Mutational analysis of a nanobody designed against ThiS

The target was the sulfur carrier protein ThiS from Burkholderiales: MKQITVNGEPRDVAEGTTLAQLVEALGQAPQALATAVNGEFIARDARATVHLAEGDAVFTFQPITGG

Starting nanobody (both chains numbered sequentially, without an antibody scheme): EVQLVESGGGLVQAGGSLRLSCVASGIDFELHILAWYRQPPGNERDWVATIIAGITMYADSVKGRFTVSRDNAKNTLYLQMNSLEPEDTATYYCWDDNNEIWGQGTLVTVSS

Backbone model:
């Protein structure tokens, strides 16, 4: 198991877990989310190629209008 | 059909500025996750900046020099590039994360 953070909260993931798998496990609307790992934006089509490592800081963002 | 078209690239001297535009057709940008990438000659495509509604993110190499913004009325994404350096030379691409499409690219060349 590896420990990462998601929006600042600790979370354990299995070895070999990708960002795409993490987003699916978190998620009520994965197609509405933007993701960043360690301050770098990760495009939706690249999430499956990004393997999470010990200590990675994952942030998720939803587009929200002031409205 | 969704299309993204970049413009505004060109030749500029170091220390100069350029403003890139990316105009979308076939979609409404308002709630989309939009980004700029660049591909320097002979290198891989690198992330530059992302805008998500009012939230912006930048690669460390461009922070303080580049500003991403958008104008929903014109369905246009912008990249204001200031204090340009020769290392900023690249083809710049816009990316719509919601539709997973790239524009065709616009070349920026920064001479010393």
């Amino acid at each position: 198991m590896k420990q990462i953070t998601v929006n600042g909260e600790p979370r354990d993931v299995a070895e070999g877990t990708t960002l795409a798998q993490l987003v699916e496990a978190l998620g009520q609307a994965p197609q509405a989310l933007a993701t960043a790992v360690n301050g770098e934006f990760i495009a939706r089509d690249a999430r499956a190629t990004v393997h999470l490592a010990e200590g990675d800081a994952v942030f998720t963002f939803q587009p929200i209008t002031g409205g | 059909e969704v299309q993204l078209v970049e413009s505004g690239g060109g030749l500029v001297q170091a220390g100069g500025s350029l403003r890139l535009s990316c105009v979308a057709s076939g979609i409404d940008f308002e709630l989309h996750i939009l980004a700029w990438y660049r591909q320097p000659p002979g290198n891989e495509r690198d992330w530059v900046a992302t805008i998500i509604a009012g939230i912006t993110m930048y690669a460390d190499s461009v922070k303080g020099r580049f500003t991403v913004s958008r104008d929903n009325a014109k369905n246009t994404l912008y990249l204001q590039m200031n204090s340009l350096e020769p290392e900023d030379t690249a083809t710049y691409y816009c990316w719509d994360d919601n539709n997973e499409i790239w524009g065709q690219g616009t070349l920026v060349t920064v001479s010393s």

All structures and effects on binding below are computational predictions, and none was measured.

(1) D28I+I33V altered CDR1 of the starting design, the first parent. Asp28 had no stable contact, while Ile33 lay against target Ala34, Phe41 and Pro63. Predicted affinity was left about as it was, and the parent was kept. Ile28 made no lasting contact either, and both Val33 and binder Ala53 lost target Pro63, apparently at little cost.

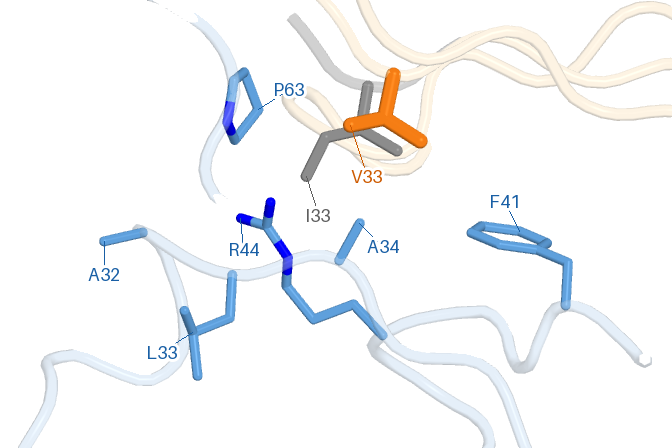
I33V near target Ala34, Phe41 and Pro63, with the old side chain gray, the new one orange and target residues blue. Each close-up shows one of several predicted models, with close polar atoms joined by dashes; the text follows the consensus of the predictions, so the two can differ.

(2) H32E+A53G+N98I replaced His32, which lacked steady contacts, Ala53, which rested on target Pro63, and Asn98, which grazed target Gln31 and Arg44. With these in place, the binder was predicted to outperform the parent and succeeded it. The new residues touched the target only lightly, but binder Asp97 gained a salt bridge to target Arg47. That pairing may have helped, although no single mutation could be credited.

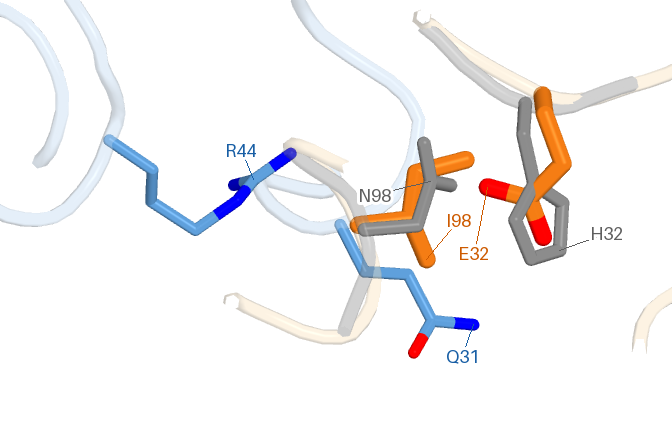
N98I and H32E with target Gln31 and Arg44.

(3) I52N+I98M changed Ile52, seated in CDR2 against target Ala34, Phe41's neighbor Phe61 and Pro63, and Ile98, which brushed target Arg44. Modelled binding was impaired. Asn52 hydrogen-bonded to the target backbone at Gln62 and Ile64, and Met98 reached target Pro63, but binder positions 52 and 55 both lost target Phe61. The hydrogen bonds probably did not repay the lost hydrophobic packing.

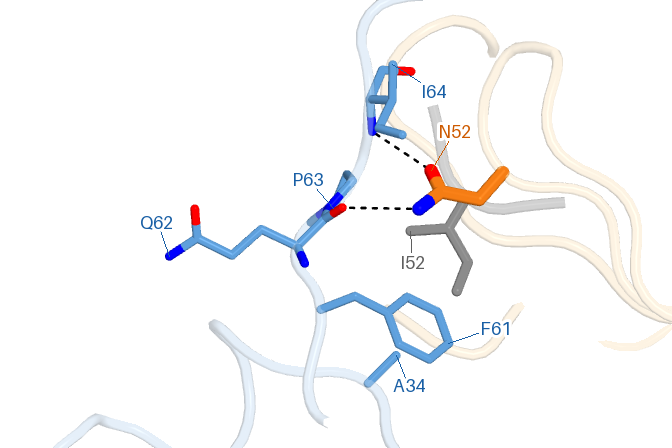
I52N with target Ala34, Phe61, Gln62, Pro63 and Ile64.

(4) E32L+I33V+I52F involved Glu32, at the edge of target Pro63, and the isoleucines sharing target Ala34 and Pro63. Per the model, binding moved downward. Phe52 kept the old contacts and added target Gln62, but Val33 lost target Leu33 and Pro63, and the salt bridge to target Arg47 disappeared. Since I33V had been tolerated earlier, the bulky ring or the loss of Glu32 seemed the likelier cause.

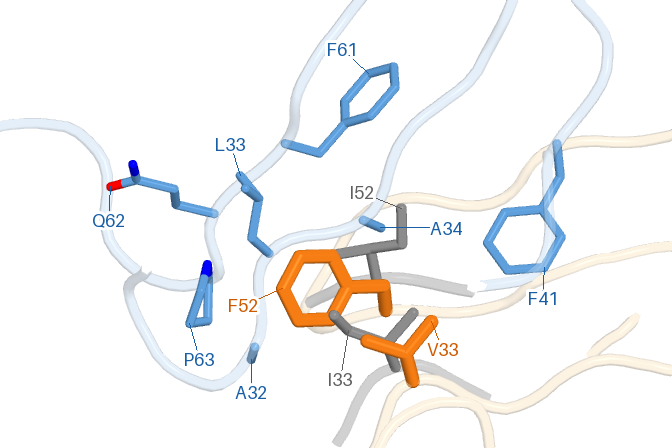
I52F and I33V with target Ala34, Phe41, Phe61 and Pro63.

(5) L31W+A35V+G53D enlarged Leu31, which contacted target Thr65, Ala35, which skimmed target Phe41, and Gly53, beside target Pro63 and Ile64. Swapping these in gave a weaker predicted binder. Trp31 settled on target Pro63 and Val35 on target Phe41, while binder Ile52 lost target Ala34 and Pro63. The added bulk may have displaced CDR2, outweighing new polar contacts with target Arg44.

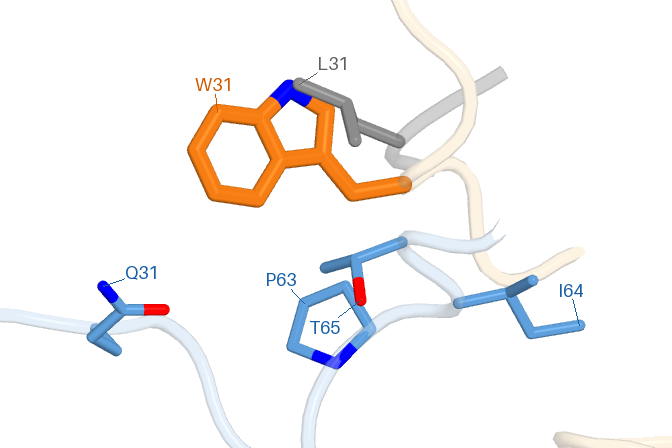
L31W with target Gln31, Pro63, Ile64 and Thr65.

(6) I52F+D97W+E100Y put aromatics in place of Ile52, on the target's Phe61 patch, and two CDR3 acids. Asp97 had formed hydrogen bonds with target Arg44 and salt bridges with Arg44 and Arg47; Glu100 had lain against target Arg44, near Asp45. Computed affinity was far lower than the parent's, and no reliable binding mode emerged. Losing the compact carboxylate beside the arginines was a plausible cause.

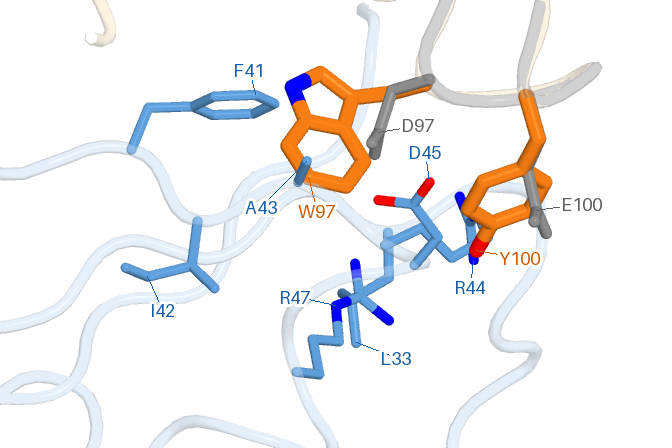
D97W and E100Y laid onto the parent's pose, near target Arg44, Asp45 and Arg47.

(7) I52V+N99L shortened Ile52, still against target Ala34, Phe61 and Pro63, and replaced Asn99, which had no persistent partner. Predicted affinity improved, and this mutant became the parent. Val52 retained the same partners, while Leu99 found none. The smaller branched side chain perhaps fitted more comfortably, but the contacts did not explain the gain, especially as the salt bridge to target Arg47 was lost.

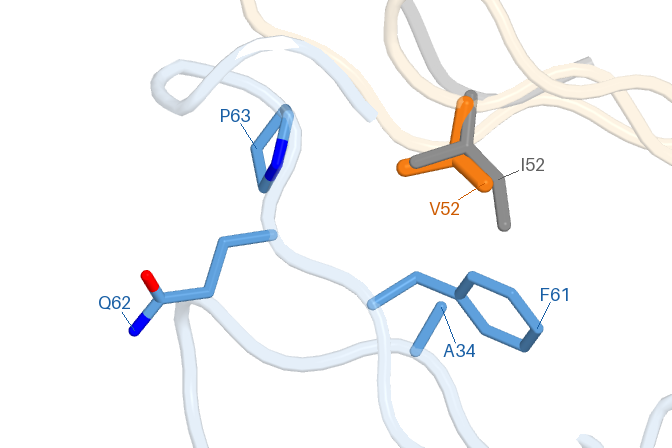
I52V with target Ala34, Phe61, Gln62 and Pro63.

(8) F29I+I33V+I98N changed Phe29, which made no stable contact, Ile33, spanning target Ala32, Leu33, Ala34, Phe41 and Pro63, and Ile98, just reaching target Arg44. So mutated, the binder roughly matched the parent in the prediction and was not adopted. Val33 kept target Ala34, Phe41 and Pro63, Asn98 met target Ala32, and the Arg47 salt bridge returned. Valine apparently preserved the packing that mattered.

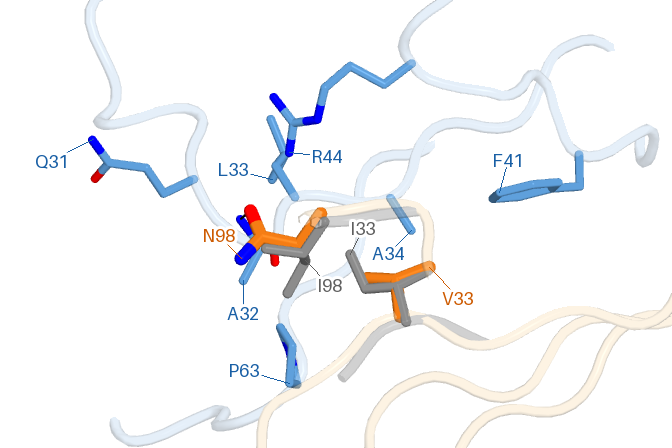
I33V and I98N with target Ala32, Leu33, Ala34, Phe41 and Pro63.

(9) I55L+D97Q altered Ile55, which leaned on target Phe61, and Asp97, which lay against target Phe41 and Ala43 and hydrogen-bonded with Arg44. Predicted binding was severely impaired, and the complex could not be modelled with confidence. Glutamine is longer than aspartate and uncharged, so it probably suited the site poorly, although a role for Leu55 was not excluded.

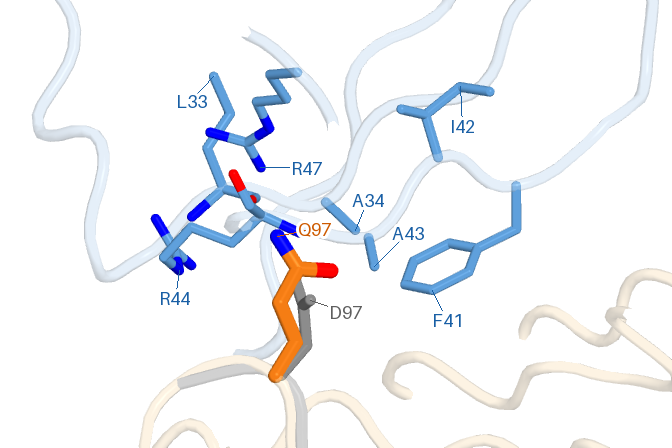
D97Q laid onto the parent's pose, near target Phe41, Ala43, Arg44 and Arg47.

(10) I33V+G54N+D97N trimmed Ile33 on the target's hydrophobic patch, replaced Gly54, which had no steady partner, and neutralized Asp97 at target Arg44. In the model, binding moved sharply downward, with no dependable pose. Asparagine nearly matches aspartate in shape, suggesting that charge or hydrogen-bond acceptance mattered, though losing the flexible glycine could also have contributed.

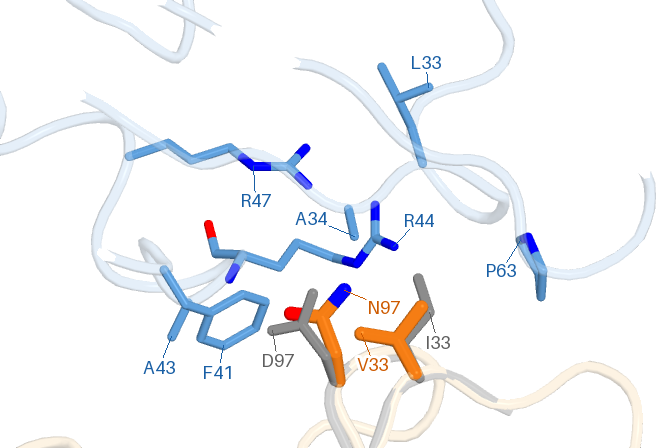
D97N and I33V laid onto the parent's pose, near target Ala34, Phe41, Arg44 and Arg47.

(11) G53N+Y58K+I98W replaced residues in glancing contact with target Pro63, Gly39 and Arg44, respectively. The substitutions produced a binder expected to be weaker. Asn53 pressed against target Pro63, Lys58 had no stable partner, and Trp98 met target Gln31 and made a backbone hydrogen bond to Arg44. Salt bridges to target Arg44 and Arg47 also formed, so the contacts offered no clear explanation.

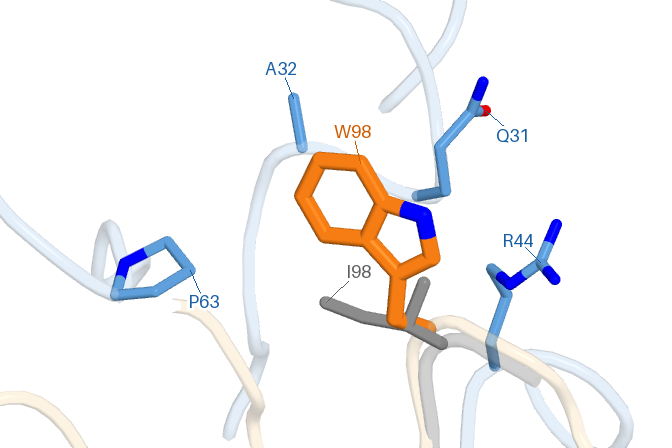
I98W with target Gln31, Ala32, Arg44 and Pro63.

(12) E32M+I33F changed Glu32, which grazed target Pro63, and Ile33, which bridged target Ala34, Phe41 and Pro63. Predicted affinity was much lower than the parent's. Met32 made no lasting contact, and Phe33 kept target Leu33, Ala34 and Pro63 but lost Ala32 and Phe41. A rigid ring was probably too large where isoleucine and valine had fitted.

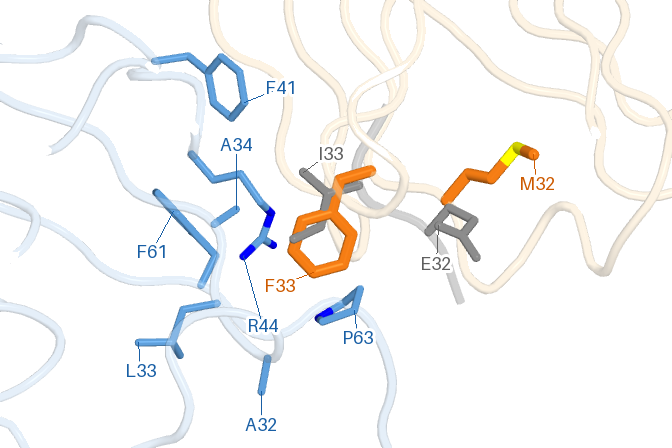
I33F and E32M with target Leu33, Ala34, Phe41 and Pro63.

(13) L31V+W95Y+D97S replaced Leu31, then against target Ile64, Trp95, which covered target Ala43 and Asp45, and Asp97, hydrogen-bonded to target Arg44. Modelled affinity weakened greatly, and no credible pose was found. Serine, short and neutral, presumably could not reproduce the aspartate's interactions, though its effect was not isolated.

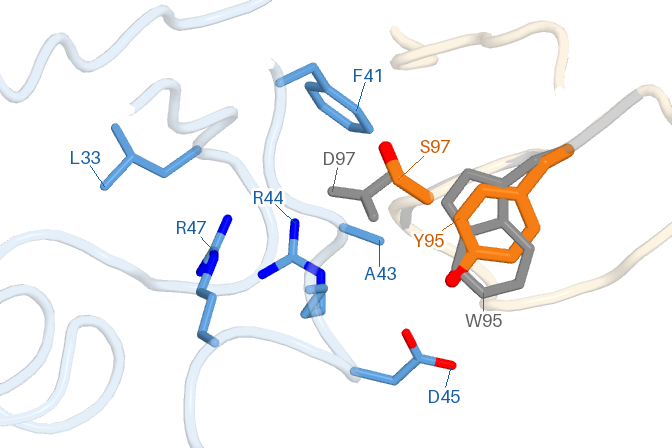
D97S and W95Y laid onto the parent's pose, near target Ala43, Arg44, Asp45 and Arg47.

(14) F29V+W95F+E100Q altered Phe29, without steady contacts, Trp95, over target Ala43 and Asp45, and Glu100, which touched target Arg44 but lay close to the like-charged Asp45. With these changes, the binder was predicted to outperform the parent and replaced it. Phe95 kept target Ala43, Gln100 contacted both Arg44 and Asp45, and a backbone hydrogen bond to target Arg44 passed from binder Asp97 to Ile98. Relief of charge repulsion was a likely contributor.

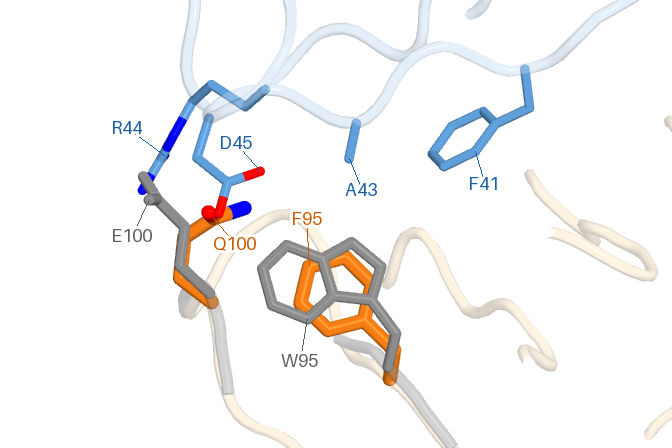
E100Q and W95F with target Phe41, Ala43, Arg44 and Asp45.

(15) V52L+G53L+I55L placed leucines across CDR2, where Val52 had contacted target Ala34, Phe61 and Pro63, Gly53 had skirted target Gln62 to Ile64, and Ile55 had met target Phe61. Computed binding was impaired. Leu52 and Leu55 held target Phe61, but Leu52 lost Ala34 and Pro63, and Leu53 only brushed target Ile64. The larger residues at 52 and 53 may have kept the loop from seating closely.

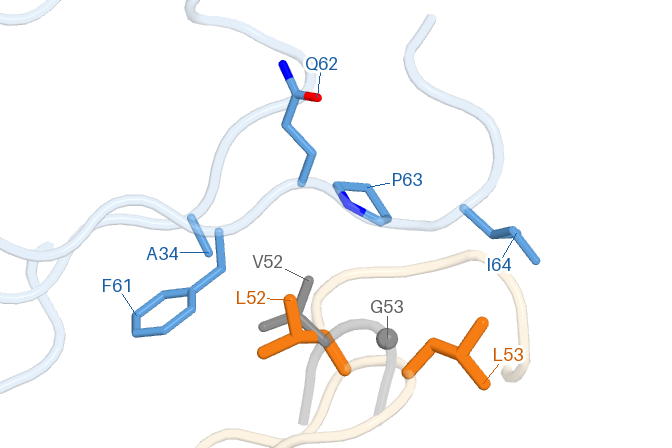
V52L and G53L with target Ala34, Phe61, Pro63 and Ile64.

(16) I55V+Y58F+D97S changed Ile55, against target Phe61, Tyr58, lightly touching target Gly39, and Asp97, which bonded to the target's Arg44 backbone and paired with Arg47. By prediction, binding moved steeply downward, leaving no trustworthy pose. The other mutations were conservative, which again pointed to the loss of Asp97.

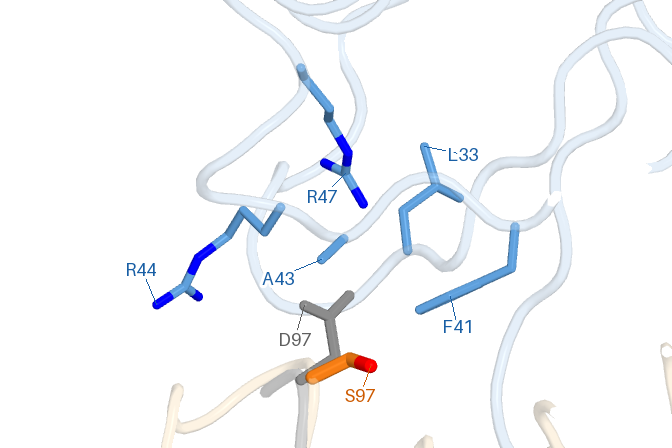
D97S laid onto the parent's pose, near target Phe41, Ala43, Arg44 and Arg47.

Mutant 14 was the best design overall, with a confidently modelled interface and predicted binding far better than at the start. It carried F29V+H32E+I52V+A53G+W95F+N98I+N99L+E100Q.

Final sequence: EVQLVESGGGLVQAGGSLRLSCVASGIDVELEILAWYRQPPGNERDWVATIVGGITMYADSVKGRFTVSRDNAKNTLYLQMNSLEPEDTATYYCFDDILQIWGQGTLVTVSS

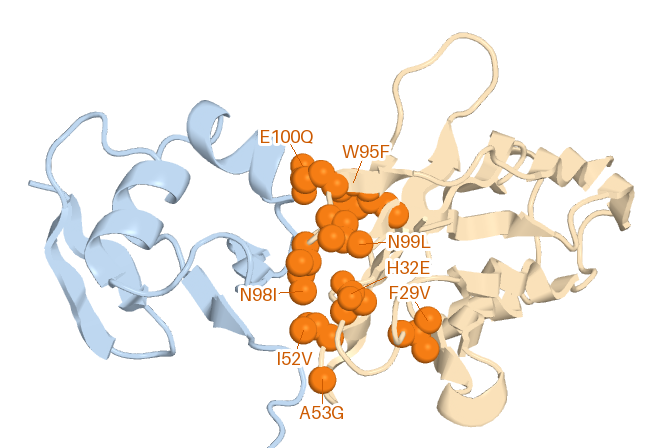
The final complex, with the target pale blue, the binder pale orange and side chains differing from the start as orange spheres.

The predictions favored hydrophobic cover for target Ala34, Phe41, Phe61 and Pro63, supplied by binder Ile33, Trp47, Thr50, Val52, Ile55 and Met57. Compact β-branched side chains suited binder positions 33 and 52, and glycine suited 53. Phenylalanine at 33, asparagine, leucine or phenylalanine at 52, and larger residues at 53 appeared only in poorer mutants.

At the target's Ala43 to Arg47 stretch, the predictions favored binder Asp97, accepting a hydrogen bond from the Arg44 backbone within reach of Arg47. Every mutant lacking it lost a defined pose, although each carried other mutations too. The best design also placed Phe95 over target Ala43 and a neutral Gln100 beside target Asp45. Overall, the predictions favored keeping Asp97 while avoiding an acid next to target Asp45 and extra bulk over the hydrophobic patch, even where that bulk added contacts.